The target is the lichenan-specific phosphotransferase enzyme IIA component from Clostridium.

Target sequence: MEETVLNLIMHTGEARMYAAEAISSAKSNDYIKAKKLIQKANEELGYAHNSQSSIIQGEKEKENNEISLLLMHGEDHLMTVMLFIDIAREIVEVYEKFSNI

Starting nanobody, numbered sequentially along the chain: QVQLQESGGGLVQAGGSLRLSCAASGRTSSINEMGWFRQAPGTEREFVAAILWRYEAPYYADSVKGRFTISIDKAKNTVYLQMNSLKPEDTAVYYCAASNGYNLLLSADYWGQGTQVTVSS

The two are predicted to dock like this:
């Protein structure tokens, strides 16, 4: 379980990095790269979500109801990164729209 | 209130392919995740695949990884399960599920009625 939660945190970190790079690319008028970076962020989110689902399945199979601070920290990363990707996608769209004016 | 309608089940030989569809109707804007579960006779319902709607981020059970692909068509509010390299062990009733939450394994808020998939030797 601890290794799986660390994988969740790692993948959310990668997703956050790609989303931040997408915004930077949009600021530099490279919208093709920005969109590809959003796609990479989505892929990393999928891997993090896989890790979350594996943790949930393991919890259901065990009789232990203990919730760790590490697991709660991992969930905070996942929820925060989902929101950040949503906002990054909108920001990229805004920069692209202004470039067409 | 969301209604889920599966289609595409049937009989196929081992090694073959099927594509399942699940169309969502009603108040679909609240759906965050959709996916598939399956149940063979005498077994517990098991997770197959899911996808986070806005991110198009798929997740698979280990038993189907590399053989099954989940995808979406947002214009049609439809999720697809492409099932390749089918095995007799894949024989089951396949259920579409949807959640307003962020993990289908924790909570599925809506279920379809199921579609039968039978894989013969």
């Amino acid at each position: 379980m601890e290794e799986t939660v660390l994988n969740l945190i790692m993948h959310t970190g990668e997703a956050r990095m790609y989303a931040a790079e997408a915004i930077s690319s949009a600021k530099s008028n490279d919208y093709i790269k920005a969109k590809k970076l959003i796609q990479k962020a989505n892929e990393e989110l999928g891997y993090a979500h896989n890790s979350q689902s594996s943790i949930i399945q393991g919890e259901k199979e065990k009789e232990n109801n203990e919730i760790s601070l590490l697991l709660m920290h991992g969930e905070d990363h996942l929820m925060t990164v989902m929101l950040f990707i949503d906002i990054a996608r909108e920001i990229v769209e805004v920069y692209e729209k202004f470039s067409n004016i | 209130q969301v209604q889920l309608q599966e289609s595409g089940g049937g009989l196929v030989q081992a090694g073959g392919s099927l594509r399942l569809s699940c169309a969502a109707s009603g108040r679909t804007s609240s759906i965050n995740e959709m996916g598939w579960f399956r149940q063979a006779p005498g077994t517990e319902r098991e997770f197959v695949a899911a996808i986070l709607w806005r991110y198009e981020a798929p997740y698979y059970a280990d038993s189907v990884k590399g053989r099954f692909t989940i995808s979406i068509d947002k214009a049609k509010n439809t999720v697809y399960l492409q099932m390749n390299s089918l095995k007799p062990e894949d024989t089951a009733v396949y259920y579409c599920a949807a959640s307003n939450g962020y993990n289908l394994l924790l909570s599925a808020d809506y279920w379809g009625q199921g579609t039968q998939v039978t894989v013969s030797s």

All structures and effects described here are computed predictions, not measurements.

The first variant is L52G, in the binder's CDR2, where leucine rests against target H49 and M82. Versus the starting template, L52G is predicted to bind worse. The model cannot place the variant reliably. Glycine removes the nonpolar side chain and may also loosen the loop.

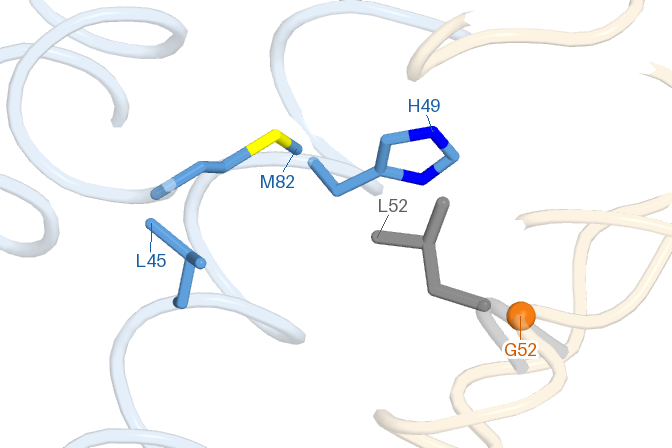
L52G near target L45, H49 and M82, with the old side chain in gray, the new in orange and target residues in blue. Only one of the repeated predictions is pictured each time, with dashes for its possible hydrogen bonds; the text counts only contacts that most of the models share.

Y102S edits a CDR3 tyrosine that contacts target M79 and M82 and hydrogen-bonds to H49 through its backbone. Where Y102S is made, predicted affinity is about the same. Serine keeps the backbone bond and the M79 contact, so the ring seems dispensable. Target M82 loses binder residues 52, 55 and 102 but gains N32. The template stays.

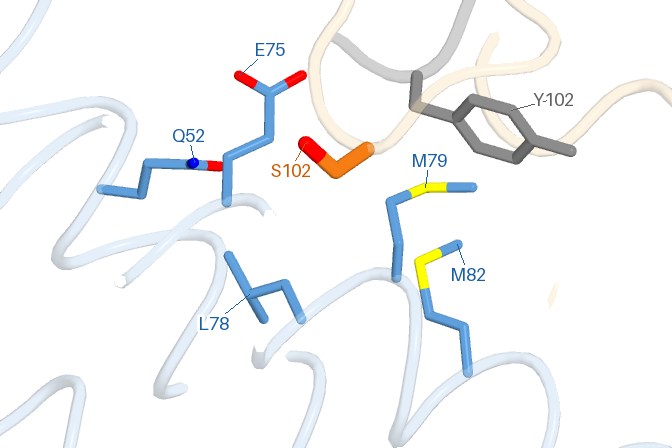
Y102S near target Q52, E75, M79 and M82.

In E33M/R54F/N103R, the original CDR1 glutamate hydrogen-bonds to target H49, the CDR2 arginine forms a salt bridge with D86, and the CDR3 asparagine bonds to Q52 and S53 beside I56. The variant is annotated as strongly affinity-lowering in the prediction. No dependable complex emerges. Several polar pairings are disturbed at once, so no single edit can be blamed.

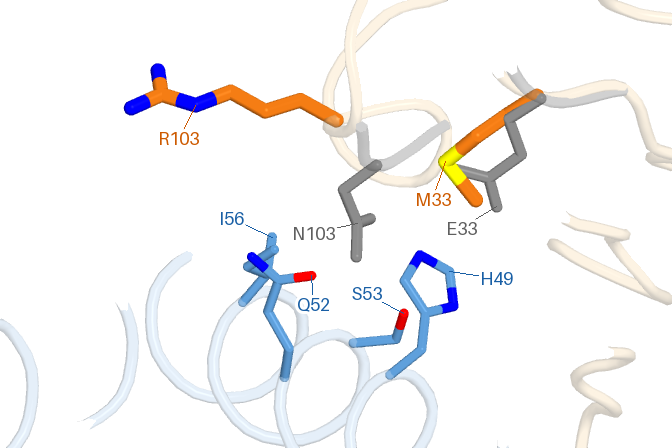
N103R and E33M laid onto the template's pose, near target H49, Q52, S53 and I56.

E33N exchanges the glutamate bonded to target H49 for a shorter, neutral amide. Versus the template, it is predicted to bind better. N33 has no persistent target contact. Binder L52 shifts from M82 to L45, Y59 leaves S53, and the Y60 backbone bonds to target N50. The gain may come from this resettling of CDR2. E33N becomes the template.

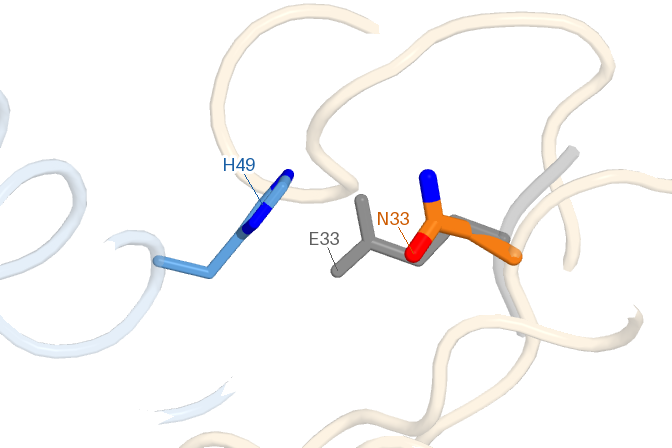
E33N beside target H49.

L105S changes a CDR3 leucine lying against target S53 and I56. Where it is made, modelled affinity falls steeply. The binding mode becomes uncertain, probably because serine is too small to cover the nonpolar I56 side chain.

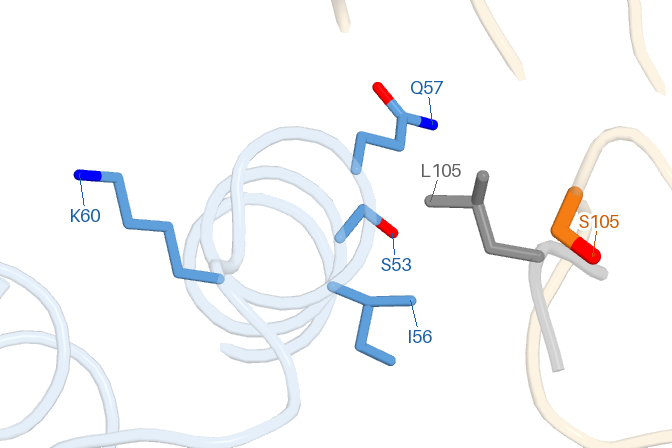
L105S near target S53, I56, Q57 and K60.

Y59Q replaces a CDR2 tyrosine that now leans on target H49 and N50. The variant is annotated as roughly affinity-preserving in the model. Glutamine still touches N50 and adds a hydrogen bond to S53, while the binder's Y60 backbone releases N50. These changes plausibly cancel, and the template is unchanged.

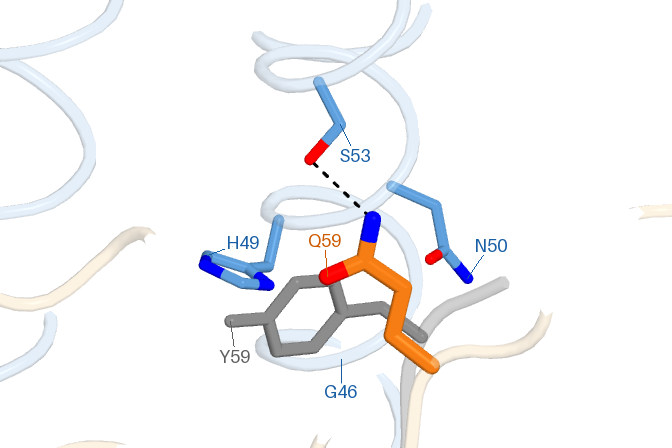
Y59Q near target H49, N50 and S53.

Y55N alters a CDR2 tyrosine that spans target N42, L45, M82, I85 and D86, hydrogen-bonding to N42, D86 and the M82 backbone. Versus the template, Y55N is expected to bind far worse. No trustworthy pose is found. Asparagine can form hydrogen bonds, but likely cannot fill this broad, largely hydrophobic patch.

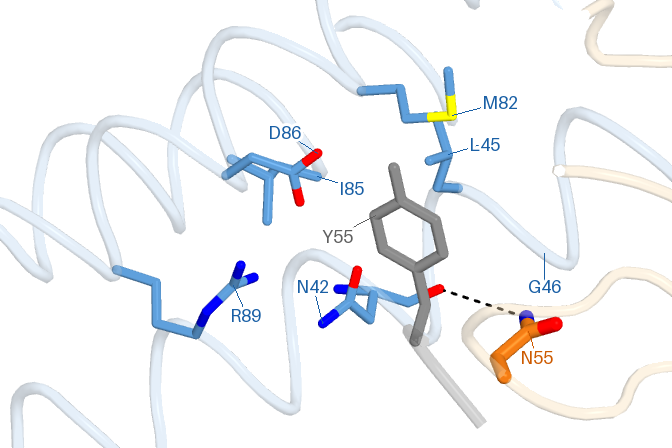
Y55N near target N42, L45, M82, I85 and D86.

L52V/Y102A/N103L spans two loops. Binder L52 touches target L45 and H49; Y102 covers M79 and M82 with its backbone bonded to H49; N103 touches H49 and bonds to Q52. With these edits, computed affinity drops sharply. The model settles on no clear arrangement. Since serine is tolerated at 102, the shortened residue 52 and the lost amide at 103 are likelier causes, though neither is isolated.

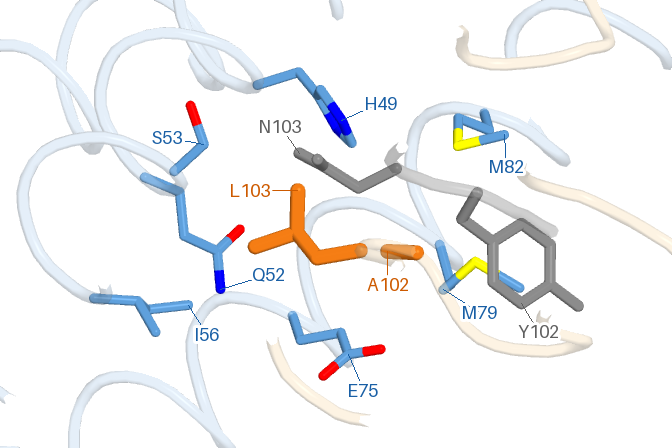
N103L and Y102A near target H49, Q52, M79 and M82.

N33E/Y59Q/S99T restores the CDR1 glutamate and edits CDR2 and CDR3. In the template, N33 and S99 have no lasting target contact, while Y59 meets target H49 and N50. The variant is annotated as strongly affinity-enhancing in the prediction. E33 bonds to H49 again, Q59 bonds to H49 and S53, and R54 settles against D86. Binder L52 leaves L45, and backbone bonds to target N42 and N50 disappear. T99 stays off the target, so any effect is presumably indirect. Y59Q alone was neutral and removing E33 helped earlier, so the gain may depend on the combination. This becomes the template.

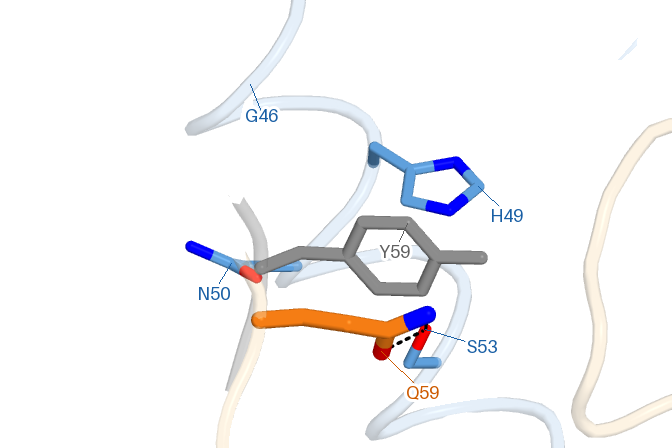
Y59Q, one of this variant's edits, near target H49, N50 and S53.

L52W/Y55L/P58R lies wholly in CDR2. Binder L52 touches target H49, Y55 covers the patch around M82, and P58 only grazes N50. Versus the template, the variant is predicted to bind much worse. The pose moves: W52 lies across L45, G46 and H49, L55 retains only N42, and R58 finds no stable partner. Binder R54 turns toward N42 and L45, F47 reaches Q57, and Q59 loses its hydrogen bonds. Added bulk at 52 and the missing ring at 55 may together unseat the loop.

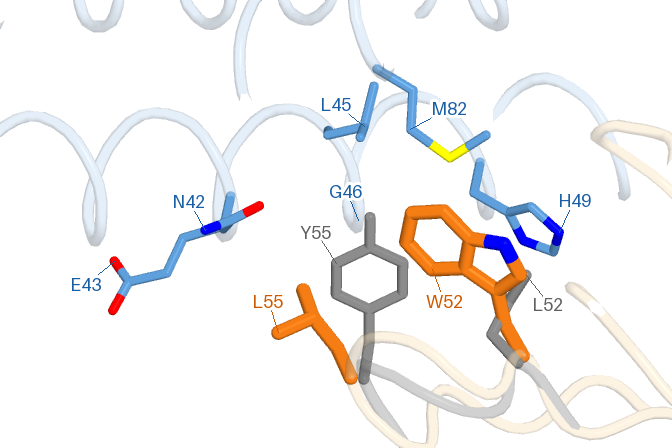
Y55L and L52W near target N42, L45, G46, H49 and M82, with the old binder laid onto the new pose.

L52R puts a long, charged side chain in place of the leucine against target H49. Where it is made, predicted affinity plunges. The complex cannot be modelled with confidence. Taken with L52G, this suggests that the site suits a medium-sized hydrophobic residue.

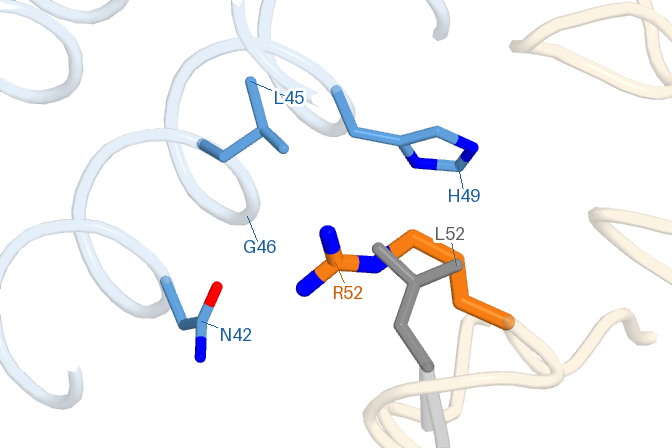
L52R near target L45, G46 and H49.

E33H replaces the glutamate that touches and hydrogen-bonds to target H49. The variant is annotated as strongly affinity-lowering in the model. Histidine touches H49 without the bond. Binder Y55 loses I85 and its bond to the M82 backbone, and R54 packs less closely on D86, although F47, A57 and Q59 gain contacts. Asparagine also lacked the H49 bond yet helped an earlier template, so the ring may be pushing the binder out of position.

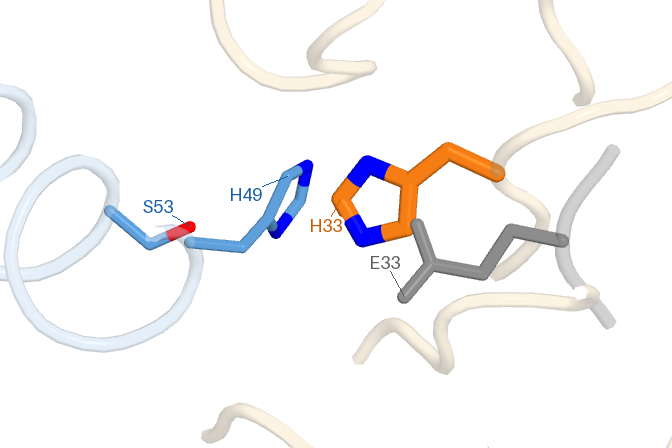
E33H near target H49 and S53.

Y102V/N103H/L105H reworks CDR3. Binder Y102 covers target M79 and M82; N103 bonds to Q52 and S53 between H49 and I56; L105 touches S53 and Q57, with a backbone bond to K60. Versus the template, the variant is predicted to bind about equally well. V102 keeps the methionine contacts and bonds to H49 through its backbone, H103 touches I56 and bonds to E75, and H105 retains S53. Binder E33 and Q59 lose their bonds to H49. The new bonds may offset the losses, and the template stays.

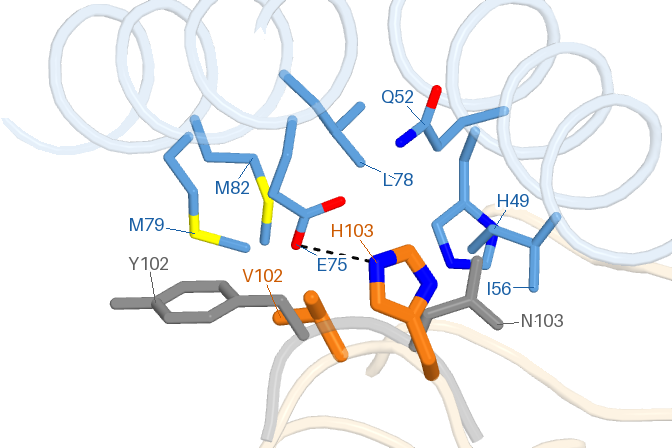
N103H and Y102V near target H49, I56, E75, M79 and M82.

In Y55W/Y102L/L106Q, the original Y55 covers the M82 patch and bonds to target D86, Y102 touches M79 and M82, and CDR3 L106 touches I56. Where these edits are made, predicted affinity climbs. W55 gives up the D86 hydrogen bond but keeps L45, M82, I85 and D86 covered, bonds to the M82 backbone and adds a bond from its own backbone to N42. L102 holds the methionines and makes a backbone bond to H49. Q106 stays on I56 and bonds to Q52 and E75. Binder L52 regains L45, and N103 bonds to H49 in place of E33 and Q59. The larger ring and the new polar partners could each contribute, but they are not tested separately. This becomes the template.

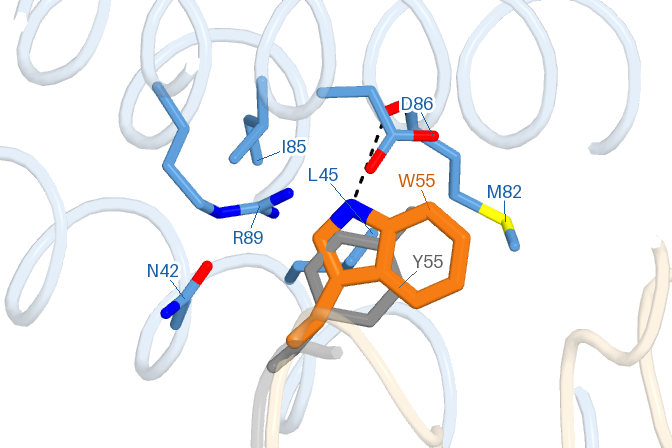
Y55W near target N42, L45, M82, I85 and D86.

E33D/N103Y/L105D changes a glutamate now only brushing target H49, an asparagine bonded to H49, Q52 and S53, and a leucine against S53 and I56. The variant is annotated as severely affinity-lowering in the prediction. No reliable placement results. Tyrosine may crowd the asparagine's polar niche, and aspartate puts charge beside I56, but their effects cannot be separated.

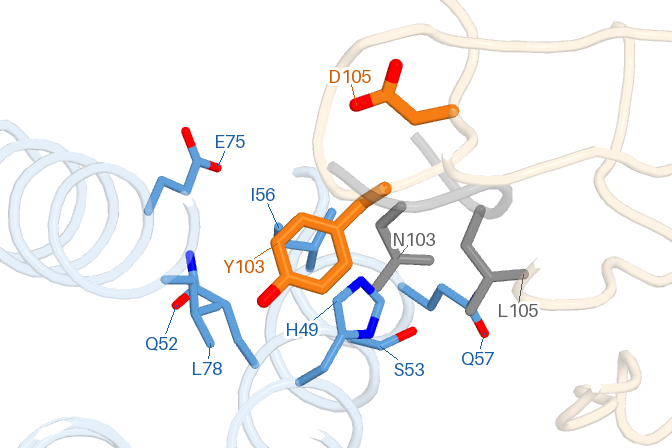
N103Y and L105D near target H49, Q52, S53 and I56.

R54F/Q59K/L105F replaces an arginine salt-bridged to target D86 with its backbone bonded to R89, a glutamine bonded to S53, and the leucine on S53 and I56. Versus the template, it is expected to bind far worse. The pose is left unresolved. Phenylalanine cannot pair with D86, which is a plausible cause, though both variants containing R54F carry other edits.

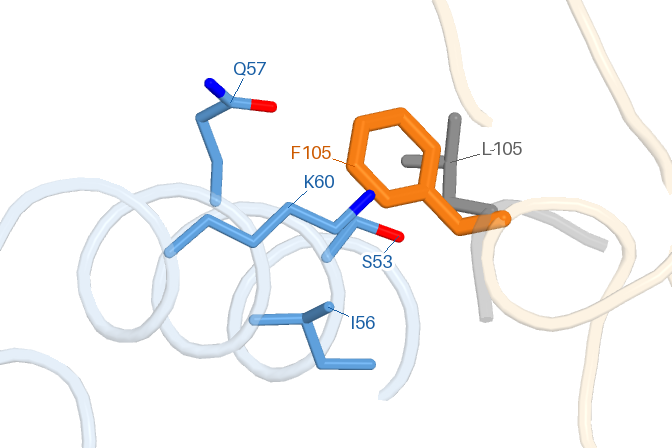
L105F near target S53, I56, Q57 and K60.

The best design carries Y55W/Y59Q/S99T/Y102L/L106Q relative to the start. It has a confidently modelled interface and is predicted to bind far better than the starting nanobody.

Final sequence: QVQLQESGGGLVQAGGSLRLSCAASGRTSSINEMGWFRQAPGTEREFVAAILWRWEAPQYADSVKGRFTISIDKAKNTVYLQMNSLKPEDTAVYYCAATNGLNLLQSADYWGQGTQVTVSS

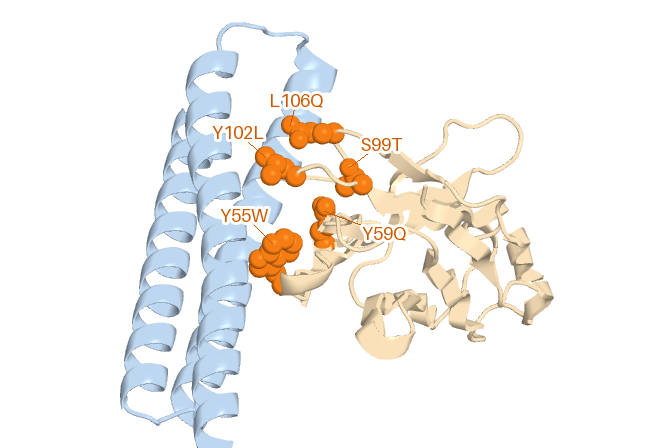
The final complex, with the target in pale blue, the binder in pale orange and side chains that differ from the start as orange spheres.

On this helical face, the predictions favor a large aromatic at binder position 55, over target L45, M82 and I85, with leucine at 52 against L45 and H49. R54 supplies the positive charge opposite target D86. In CDR3, they favor leucine at 105 against S53 and I56, although histidine is tolerated in one combination. Position 102 is more permissive, accepting several sizes beside the target's methionines, often with a backbone bond to H49.

Neutral hydrogen-bonding side chains suit the polar surface formed by target H49, Q52, S53 and E75, as with binder N103, Q59 and Q106. The glutamines and T99 enter the template only alongside other edits, so their individual value is uncertain. Position 33 accepts glutamate or asparagine, depending on context.

The predictions argue against glycine or arginine at 52, a small polar residue at 55 or 105, and histidine at 33. With less certainty, they also discourage removing R54 or placing arginine, leucine or tyrosine at 103.